# Minibinder substitutions against an ATP-binding protein

The target is an ATP-binding protein from the Terrabacteria group.

Target sequence: MAQDRITLTVPSRPEYAKTVRMTAAAIVSRTSLPYDEVDDIRIAAEELFVYACDHSPHEGEVEVEFLIDESNVQIRATLGDAARVADEDAERRAAYATFILGAVCDHFEMSSDDRGTHLTVIKNLPEDQGATESNDGEG

Starting binder: DEALKALIEEIKEELEEIKKTGDLARAEKLYKALKKHAFENPEIAKVFEDYKKKLGEIKQKHRKKAEKN

Modelled complex:
């Protein structure tokens, strides 16, 4: 199956975080994903958006892309060229966001190109039940 | 190091907010993250064990309030 791309442009304000979470749920509900994977993706989308808001101006926008195929779901937030938020609370929130994203996603990275700075998370989808990372319940 | 210390401090602050508000959704999110990272970081594993004890107390307190309402 070819990769689907859905792009959501949202004001960079935290009150829209729930909207992003609900949109992520709706987008992946069209797949045959287990509920735990859908829950992880909803959490990832919300945390990613909040991170983007902390590093974007209040009057700006955040572009959130969902890239979906048989192998994974990728969520990508594009941060504009706006002035950075120089705030100790933002730095601590970023550490916490990274901690959460590391638990619900298989890969997390930040990159930059001509379009700006991108924060990407990837959740690998089970191909057959042996494809996922170690089961939490067997810990 | 400094990044891990900052993270643990933020986790402690999040726990205090959860205790104050009884916000179970925030509690479950933190639980999932601590559980996952505990396998790879002994300091996080220690925090997770303490958190499990406190989470039980938080859930019991929240359940009693819901039963009254």
């Amino acid at each position: 199956m070819a990769q689907d791309r859905i792009t959501l442009t949202v004001p960079s304000r935290p009150e829209y975080a729930k909207t992003v979470r609900m949109t992520a749920a709706a987008i992946v509900s069209r797949t045959s994903l287990p509920y735990d994977e859908v829950d992880d993706i909803r959490i990832a989308a919300e945390e990613l958006f909040v991170y983007a808001c902390d590093h974007s101006p209040h009057e700006g926008e955040v572009e959130v892309e969902f890239l979906i195929d048989e192998s994974n779901v990728q969520i990508r937030a594009t941060l504009g060229d706006a002035a950075r938020v120089a705030d100790e609370d933002a730095e601590r929130r970023a550490a916490y966001a990274t901690f959460i994203l590391g638990a619900v996603c298989d890969h997390f990275e930040m990159s930059s190109d001509d379009r700006g700075t991108h924060l990407t998370v990837i959740k690998n989808l089970p191909e057959d039940q042996g494809a996922t990372e170690s089961n939490d319940g067997e810990g | 190091d400094e990044a891990l210390k900052a993270l643990i401090e933020e986790i402690k602050e999040e726990l205090e907010e959860i205790k104050k508000t009884g916000d179970l959704a925030r509690a479950e999110k933190l639980y999932k993250a601590l559980k996952k990272h505990a396998f790879e970081n002994p300091e996080i594993a220690k925090v997770f064990e303490d958190y499990k004890k406190k989470l039980g107390e938080i859930k019991q307190k929240h359940r009693k309030k819901a039963e009254k309402n």

All structures and effects on binding described here come from computer prediction, not laboratory measurement.

## E14N and K29Y

Binder Glu14 rests against target Tyr96, while Lys29 touches Ile43 and Ile100 and forms a salt bridge with Glu47. What happens with asparagine and tyrosine in their places?

Predicted affinity decreases, and the starting design remains the incumbent, or best so far. Asn14 still meets Tyr96. Tyr29 keeps Ile43 and hydrogen-bonds to Glu46, but gives up Ile100 and the salt bridge. A neutral ring may suit this acidic patch less than lysine, though Asn14 could also contribute.

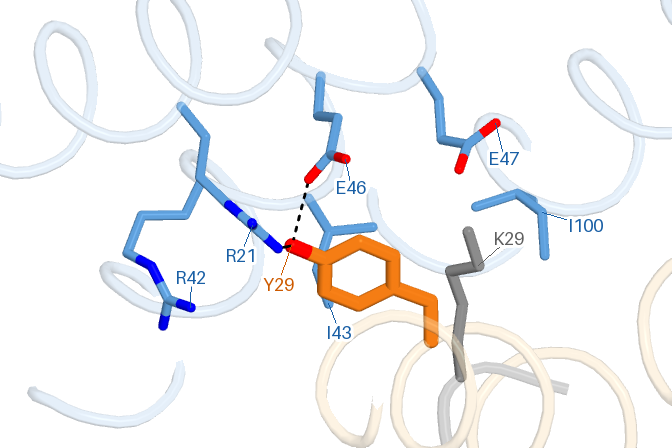
K29Y near target Ile43, Glu46 and Glu47, with the old side chain gray, the new one orange and target residues blue. In every panel, a dashed line is a polar contact in that particular model; some don't hold up in repeat predictions, and the text doesn't count them.

## L30V and F39H

Binder Leu30 lies against target Tyr96, and binder Phe39 has no lasting contact with the target. How do valine and histidine compare?

The variant is a predicted loss and is dropped. Val30 still reaches Tyr96, and His39 stays clear of the target. Small shifts along the binder's first helix do not explain the result.

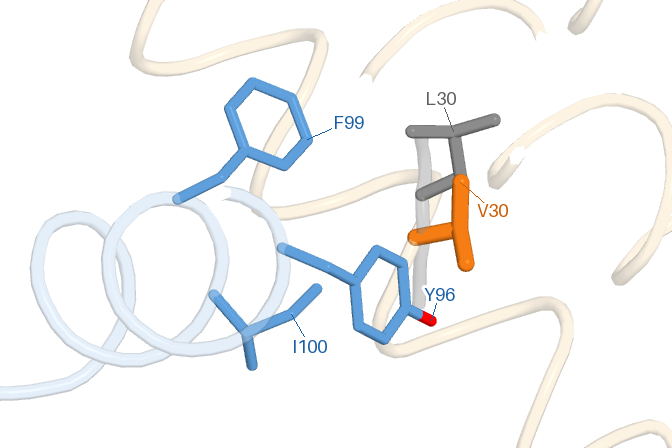
L30V beside target Tyr96, Phe99 and Ile100.

## E2R and A6L

Neither Glu2 nor Ala6, early in the binder's first helix, consistently touches the target. What do arginine and leucine do there?

They give a predicted gain, and this variant becomes the incumbent. Leu6 leans on target Arg92, and binder Leu7 now reaches Ala95 and Tyr96. Arg2 has no stable partner in this structure. More nonpolar contact is a plausible cause, though the substitutions are not tested separately.

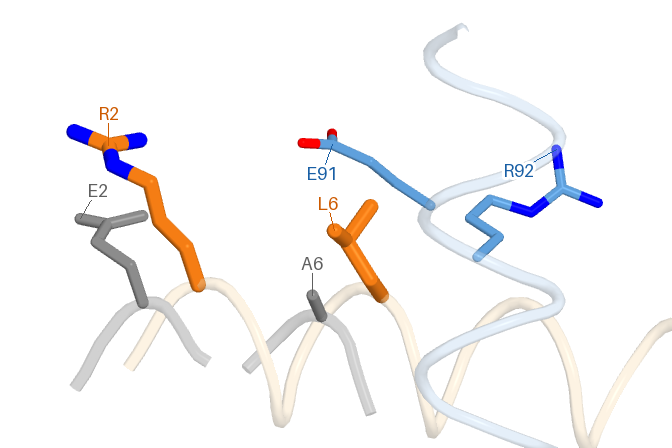
A6L and E2R near target Glu91 and Arg92.

## K32I and A33L

In the binder's second helix, Lys32 forms salt bridges with target Asp39 and Asp40, and Ala33 sits against Phe99 and Ile100. What if they become isoleucine and leucine?

Predicted affinity decreases sharply, so the incumbent stays. The binder can no longer be placed reliably on the target. Lost charge pairing and crowding at position 33 are both possible causes.

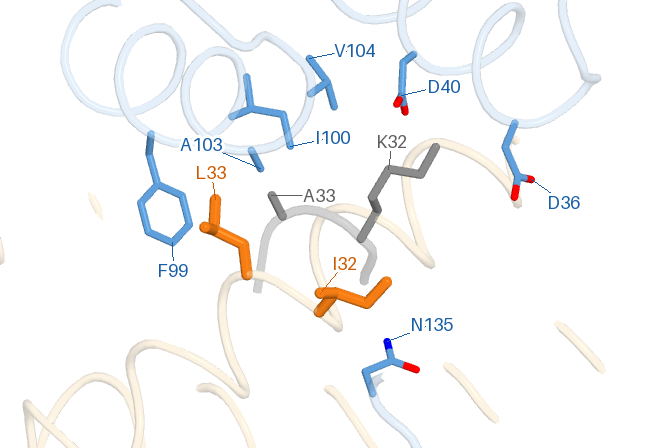
A33L and K32I near target Asp36, Asp40, Phe99 and Ile100.

## A33L and H37Y

Binder His37 touches target Phe99 and Gly102 and hydrogen-bonds to the Phe99 backbone, one turn from where Ala33 meets Phe99 and Ile100. How does tyrosine at 37 fare alongside leucine at 33?

This pair is predicted to weaken binding greatly and is discarded. The modelled arrangement is too uncertain to read contacts from. Lys32 is intact here, which casts suspicion on Leu33, although tyrosine also adds bulk.

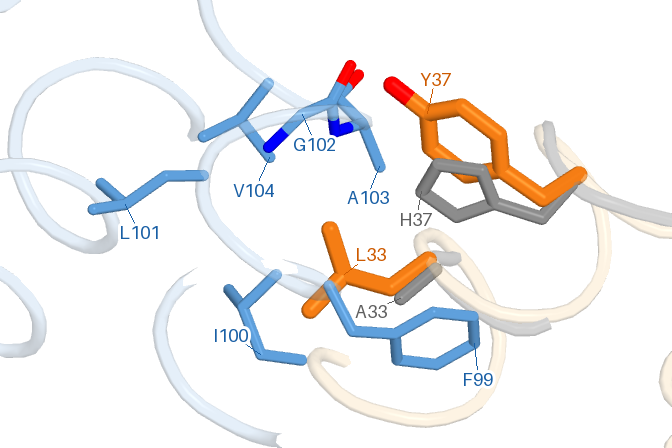
H37Y and A33L laid onto the earlier design's pose, near target Phe99, Ile100 and Gly102.

## K32G and A33L

What if binder Lys32, the partner of target Asp39 and Asp40, becomes glycine while leucine replaces Ala33 against Phe99 and Ile100?

The result is a large predicted loss, leaving the incumbent in place. Again no dependable binding position emerges. Removing the neighboring side chain does not rescue Leu33, which may not fit, but glycine also sacrifices charge and tends to destabilize helices.

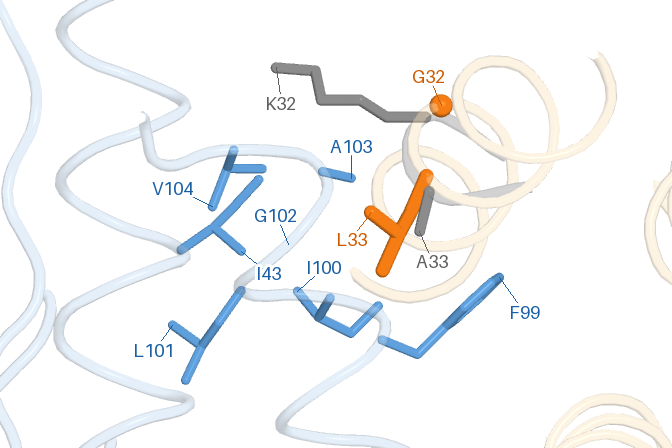
A33L and K32G laid onto the earlier design's pose, near target Phe99, Ile100 and Ala103.

## E14Q and A25I

Binder Glu14 contacts target Tyr96, while Ala25, near the start of the second helix, has no regular partner. What comes of glutamine and isoleucine?

Predicted affinity increases, and both substitutions join the incumbent. Gln14 keeps Tyr96, while Ile25 nestles against target Arg21, Asp39 and Ile43. Binder Asp23 gains a salt bridge to Arg21, although Lys29 loses its bridge to Glu47 and Lys32 its bridge to Asp39. Isoleucine probably covers surface that alanine cannot reach.

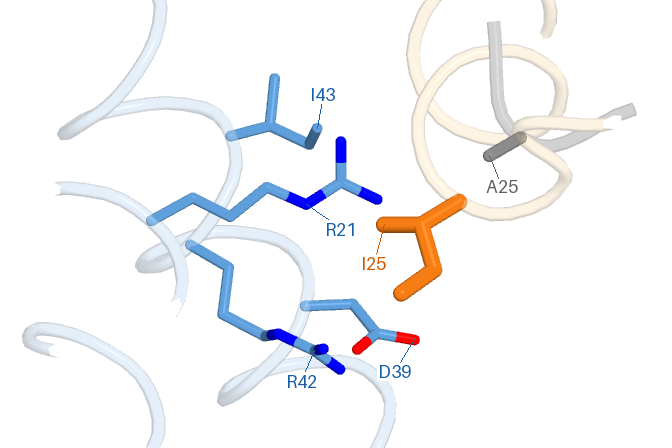
A25I among target Arg21, Asp39, Arg42 and Ile43.

## R2E and I25A

In the incumbent, binder Arg2 now pairs with target Glu91, and Ile25 touches Arg21, Asp39 and Ile43. What does restoring both starting residues do?

It brings a large predicted loss, so Arg2 and Ile25 stay. Neither Glu2 nor Ala25 holds onto the target, and the bridge from binder Asp23 to Arg21 disappears. At least one of the replaced residues seems important, but their shares cannot be separated.

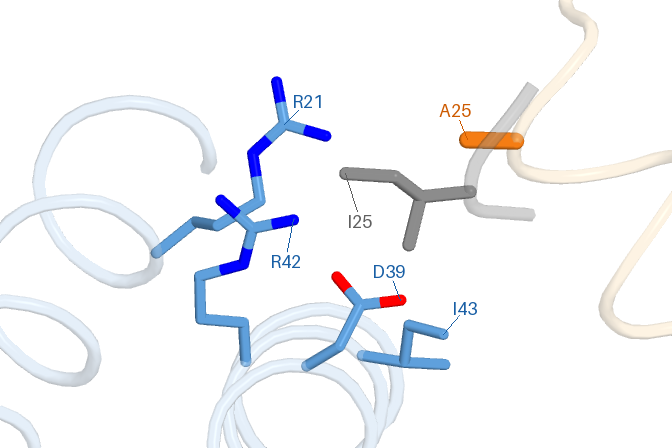
I25A near target Arg21, Asp39, Arg42 and Ile43.

## R2E and I11K

Binder Ile11 lies against the rings of target Tyr96 and Phe99. What happens when it becomes lysine and Arg2, the partner of Glu91, becomes glutamate?

Predicted affinity decreases steeply, and the variant is set aside. Its placement on the target is unreliable. Burying lysine's charge in a nonpolar patch is probably costly, and Glu2 may be repelled by Glu91.

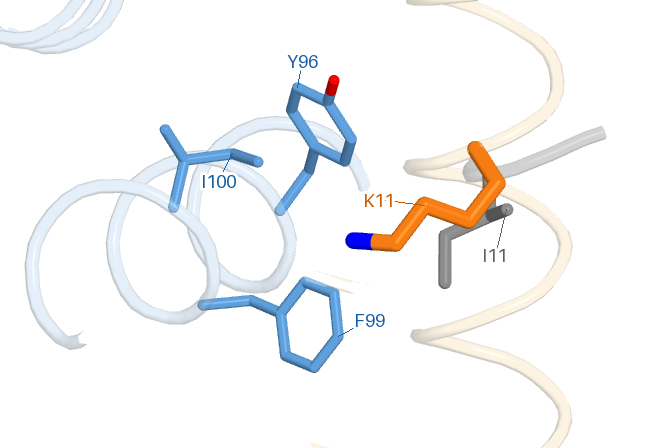
I11K laid onto the earlier design's pose, beside target Tyr96, Phe99 and Ile100.

## E10D and A33V

Binder Glu10 touches target Arg92, Arg93 and Tyr96, forming a salt bridge with Arg92, and Ala33 meets Phe99 and Ile100. How do aspartate and valine perform?

They are predicted to weaken binding severely, and neither is kept. The prediction settles on no trustworthy complex. Aspartate keeps the charge but has less reach, while branched valine may already be too bulky for position 33.

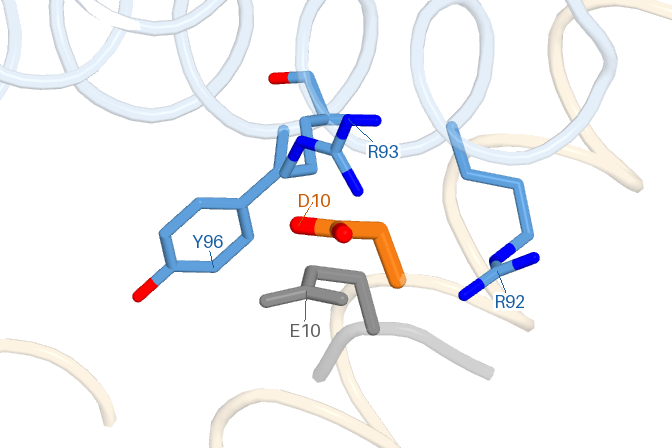
E10D near target Arg92, Arg93 and Tyr96.

## A33F and L34I

Binder Ala33 and Leu34 both contact target Phe99, with Ala33 also touching Ile100. What is the effect of phenylalanine and isoleucine?

A large predicted loss leaves the incumbent unchanged, and the docking is too uncertain to interpret. Every enlargement of Ala33 has fared this way, suggesting tight space between the helices, though each comes with a second substitution.

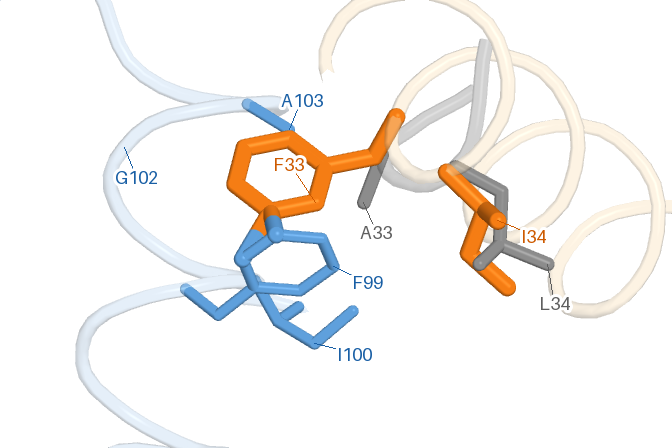
A33F and L34I near target Phe99, Ile100, Gly102 and Ala103.

## E9W and L30W

Binder Glu9 rests on target Arg92, and Leu30 on Tyr96. What if both become tryptophan?

Predicted affinity decreases by a wide margin, and the pair is dropped. No clear binding mode remains. The large ring at position 30 may crowd Tyr96, but losing an acid beside Arg92 could matter too.

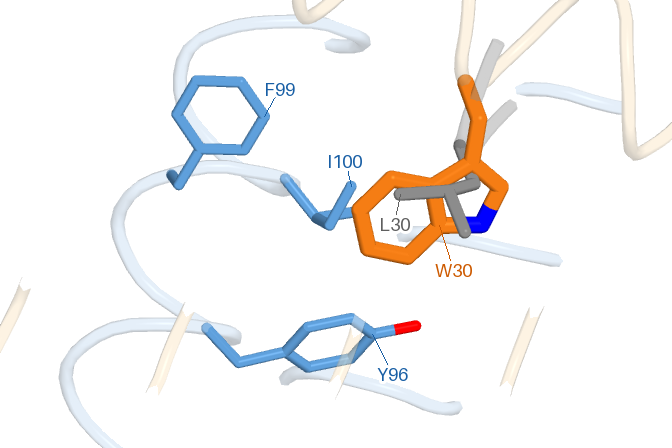
L30W beside target Tyr96, Phe99 and Ile100.

## E9D and L34F

How does the binder respond when Glu9, against target Arg92, shortens to aspartate and Leu34, against Phe99, becomes phenylalanine?

The predicted loss is large, so the incumbent stands. Asp9 only grazes Arg92, while Phe34 still meets Phe99. Binder Leu30 and His37 add interactions with Phe99, but Leu6 leaves target Glu88 and Asp23 loses its bridge to Arg21. The ring may shift the binder, though these contacts hardly explain so large an effect.

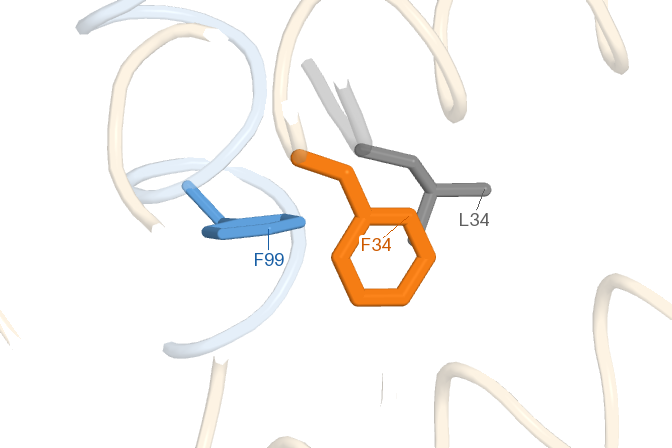
L34F beside target Phe99.

## E10P and R26L

Binder Glu10 pairs with target Arg92 and touches Arg93 and Tyr96. Binder Arg26 forms salt bridges with Glu46 and Glu47, close to the target's similarly charged Arg21. What follows from proline at 10 and leucine at 26?

The variant is predicted to weaken binding greatly and is not kept. Pro10 still touches Arg92 and Tyr96, and Leu26 finds Ile43, but the salt bridges from both positions are gone. That probably hurts, and proline may also distort the first helix.

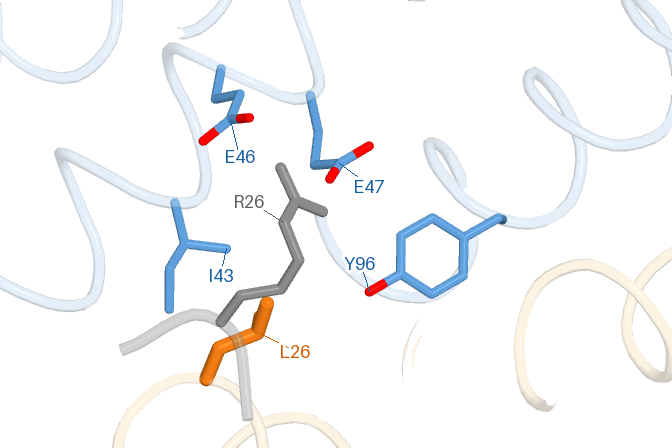
R26L near target Ile43, Glu46, Glu47 and Tyr96.

## E10Y and R26Y

What if tyrosines replace both binder Glu10, paired with target Arg92, and Arg26, paired with Glu46 and Glu47?

Predicted affinity decreases sharply, and the incumbent holds. Tyr10 lies against Arg92 and Tyr96 and hydrogen-bonds to Arg93. Tyr26 touches Ile43 and hydrogen-bonds to Glu47 and Tyr96. These neutral interactions apparently cannot replace the charge pairs, and binder Ile25 also loses Ile43.

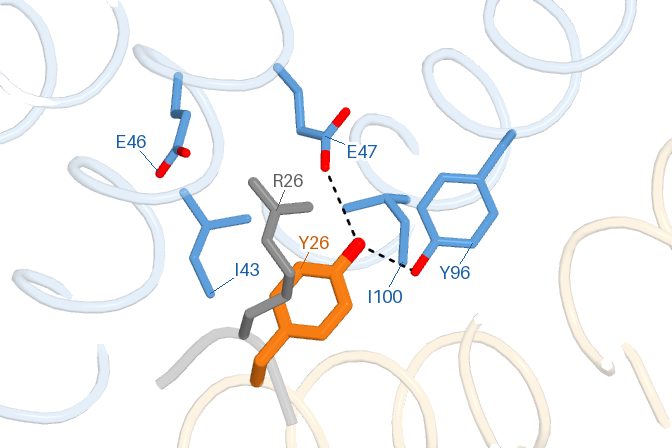
R26Y among target Ile43, Glu46, Glu47 and Tyr96.

## L30V and H37N

Binder Leu30 contacts target Tyr96, and His37 contacts Phe99. How does the smaller pair of valine and asparagine fare?

This is a predicted gain, making the variant the new incumbent. Both residues keep their partners, while binder Gln14 and Arg26 gain hydrogen bonds to Tyr96 and Arg26 also reaches Ile43. Smaller side chains may allow a closer fit. L30V earlier accompanies a predicted loss with F39H, so any benefit may depend on context or come from Asn37.

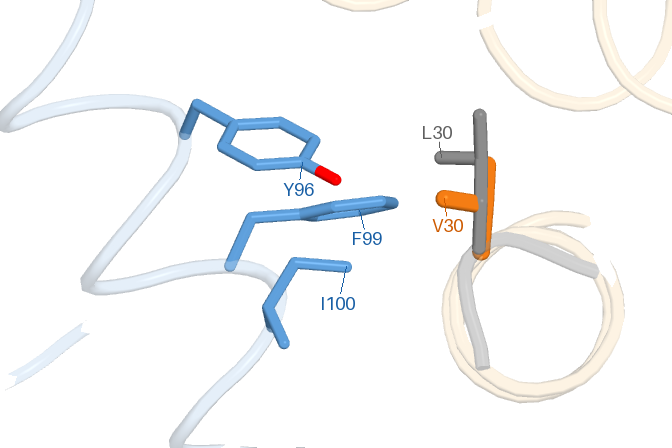
L30V next to target Tyr96, Phe99 and Ile100.

## Q14M and K32Y

Binder Gln14 touches and hydrogen-bonds to target Tyr96, while Lys32 pairs with Asp40 near the positive target Lys123. What do methionine and tyrosine bring?

They bring a large predicted loss and are not adopted. Where the binder sits becomes uncertain. Methionine cannot match glutamine's hydrogen bond and tyrosine cannot form a salt bridge, so either could be responsible.

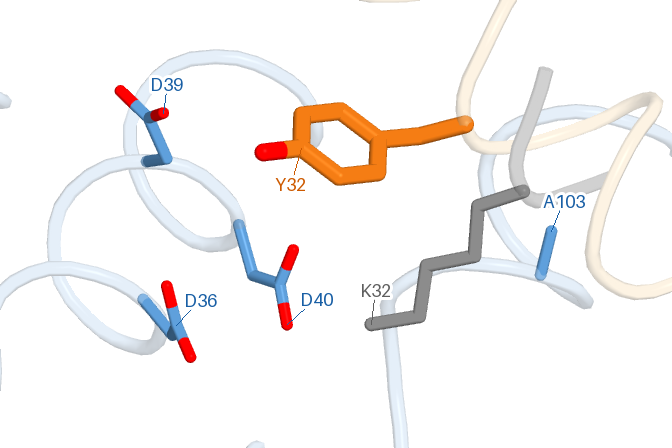
K32Y near target Asp36, Asp39, Asp40 and Ala103.

## E10Q and R26E

Binder Glu10 pairs with target Arg92 and touches Tyr96. Arg26 bridges Glu46 and Glu47, touches Ile43 and hydrogen-bonds to Tyr96. What happens when the first is neutralized and the second reversed in charge?

Predicted affinity decreases steeply, and the incumbent remains. Gln10 hydrogen-bonds to Arg92, and Glu26 keeps only the bond to Tyr96. Binder Lys29 takes over Glu46 and Glu47, but Ile25 slips away from Asp39 and Ile43. The original charges seem valuable, though positions 10 and 26 are never isolated from other substitutions.

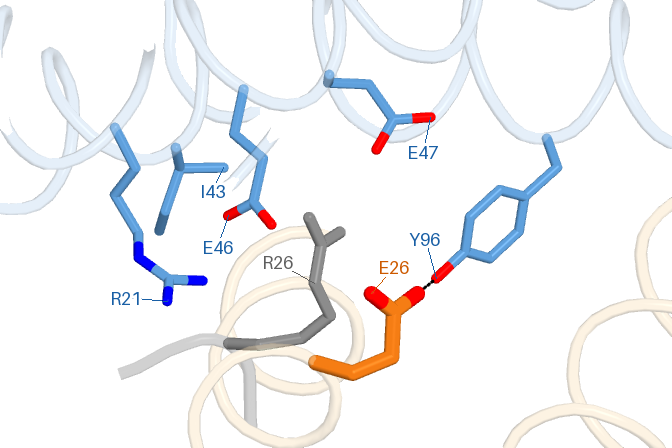
R26E near target Arg21, Glu46, Glu47 and Tyr96.

## What the predictions favor

The best design carries E2R, A6L, E14Q, A25I, L30V and H37N. Its modelled interface is confident, with a large predicted gain over the start.

Final binder: DRALKLLIEEIKEQLEEIKKTGDLIRAEKVYKALKKNAFENPEIAKVFEDYKKKLGEIKQKHRKKAEKN

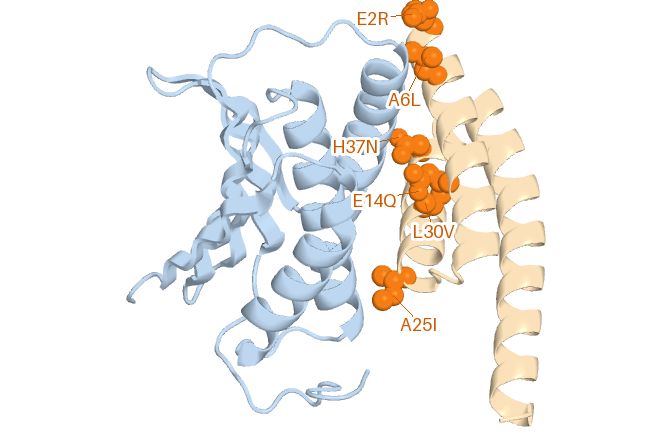
The whole final complex, with the target pale blue, the binder pale orange and side chains that differ from the start as orange spheres.

Around target Tyr96, Phe99 and Ile100, the predictions favor a close nonpolar fit from binder Leu7, Ile11, Val30, Ala33 and Leu34, edged by polar Gln14 and Asn37. Leu6 extends the contact toward target Arg92, and Ile25 toward Ile43.

Around that center they favor complementary charges: binder Arg2 for target Glu91, Glu10 for Arg92, Asp23 for Arg21, Arg26 for Glu46 and Glu47, and Lys29 and Lys32 for the Asp36 and Asp40 patch.

Because substitutions come in pairs, individual effects remain inferences. The pattern argues against enlarging Ala33, adding large rings at 30 or 34, putting a charge at 11, or trading the binder's salt bridges for neutral contacts.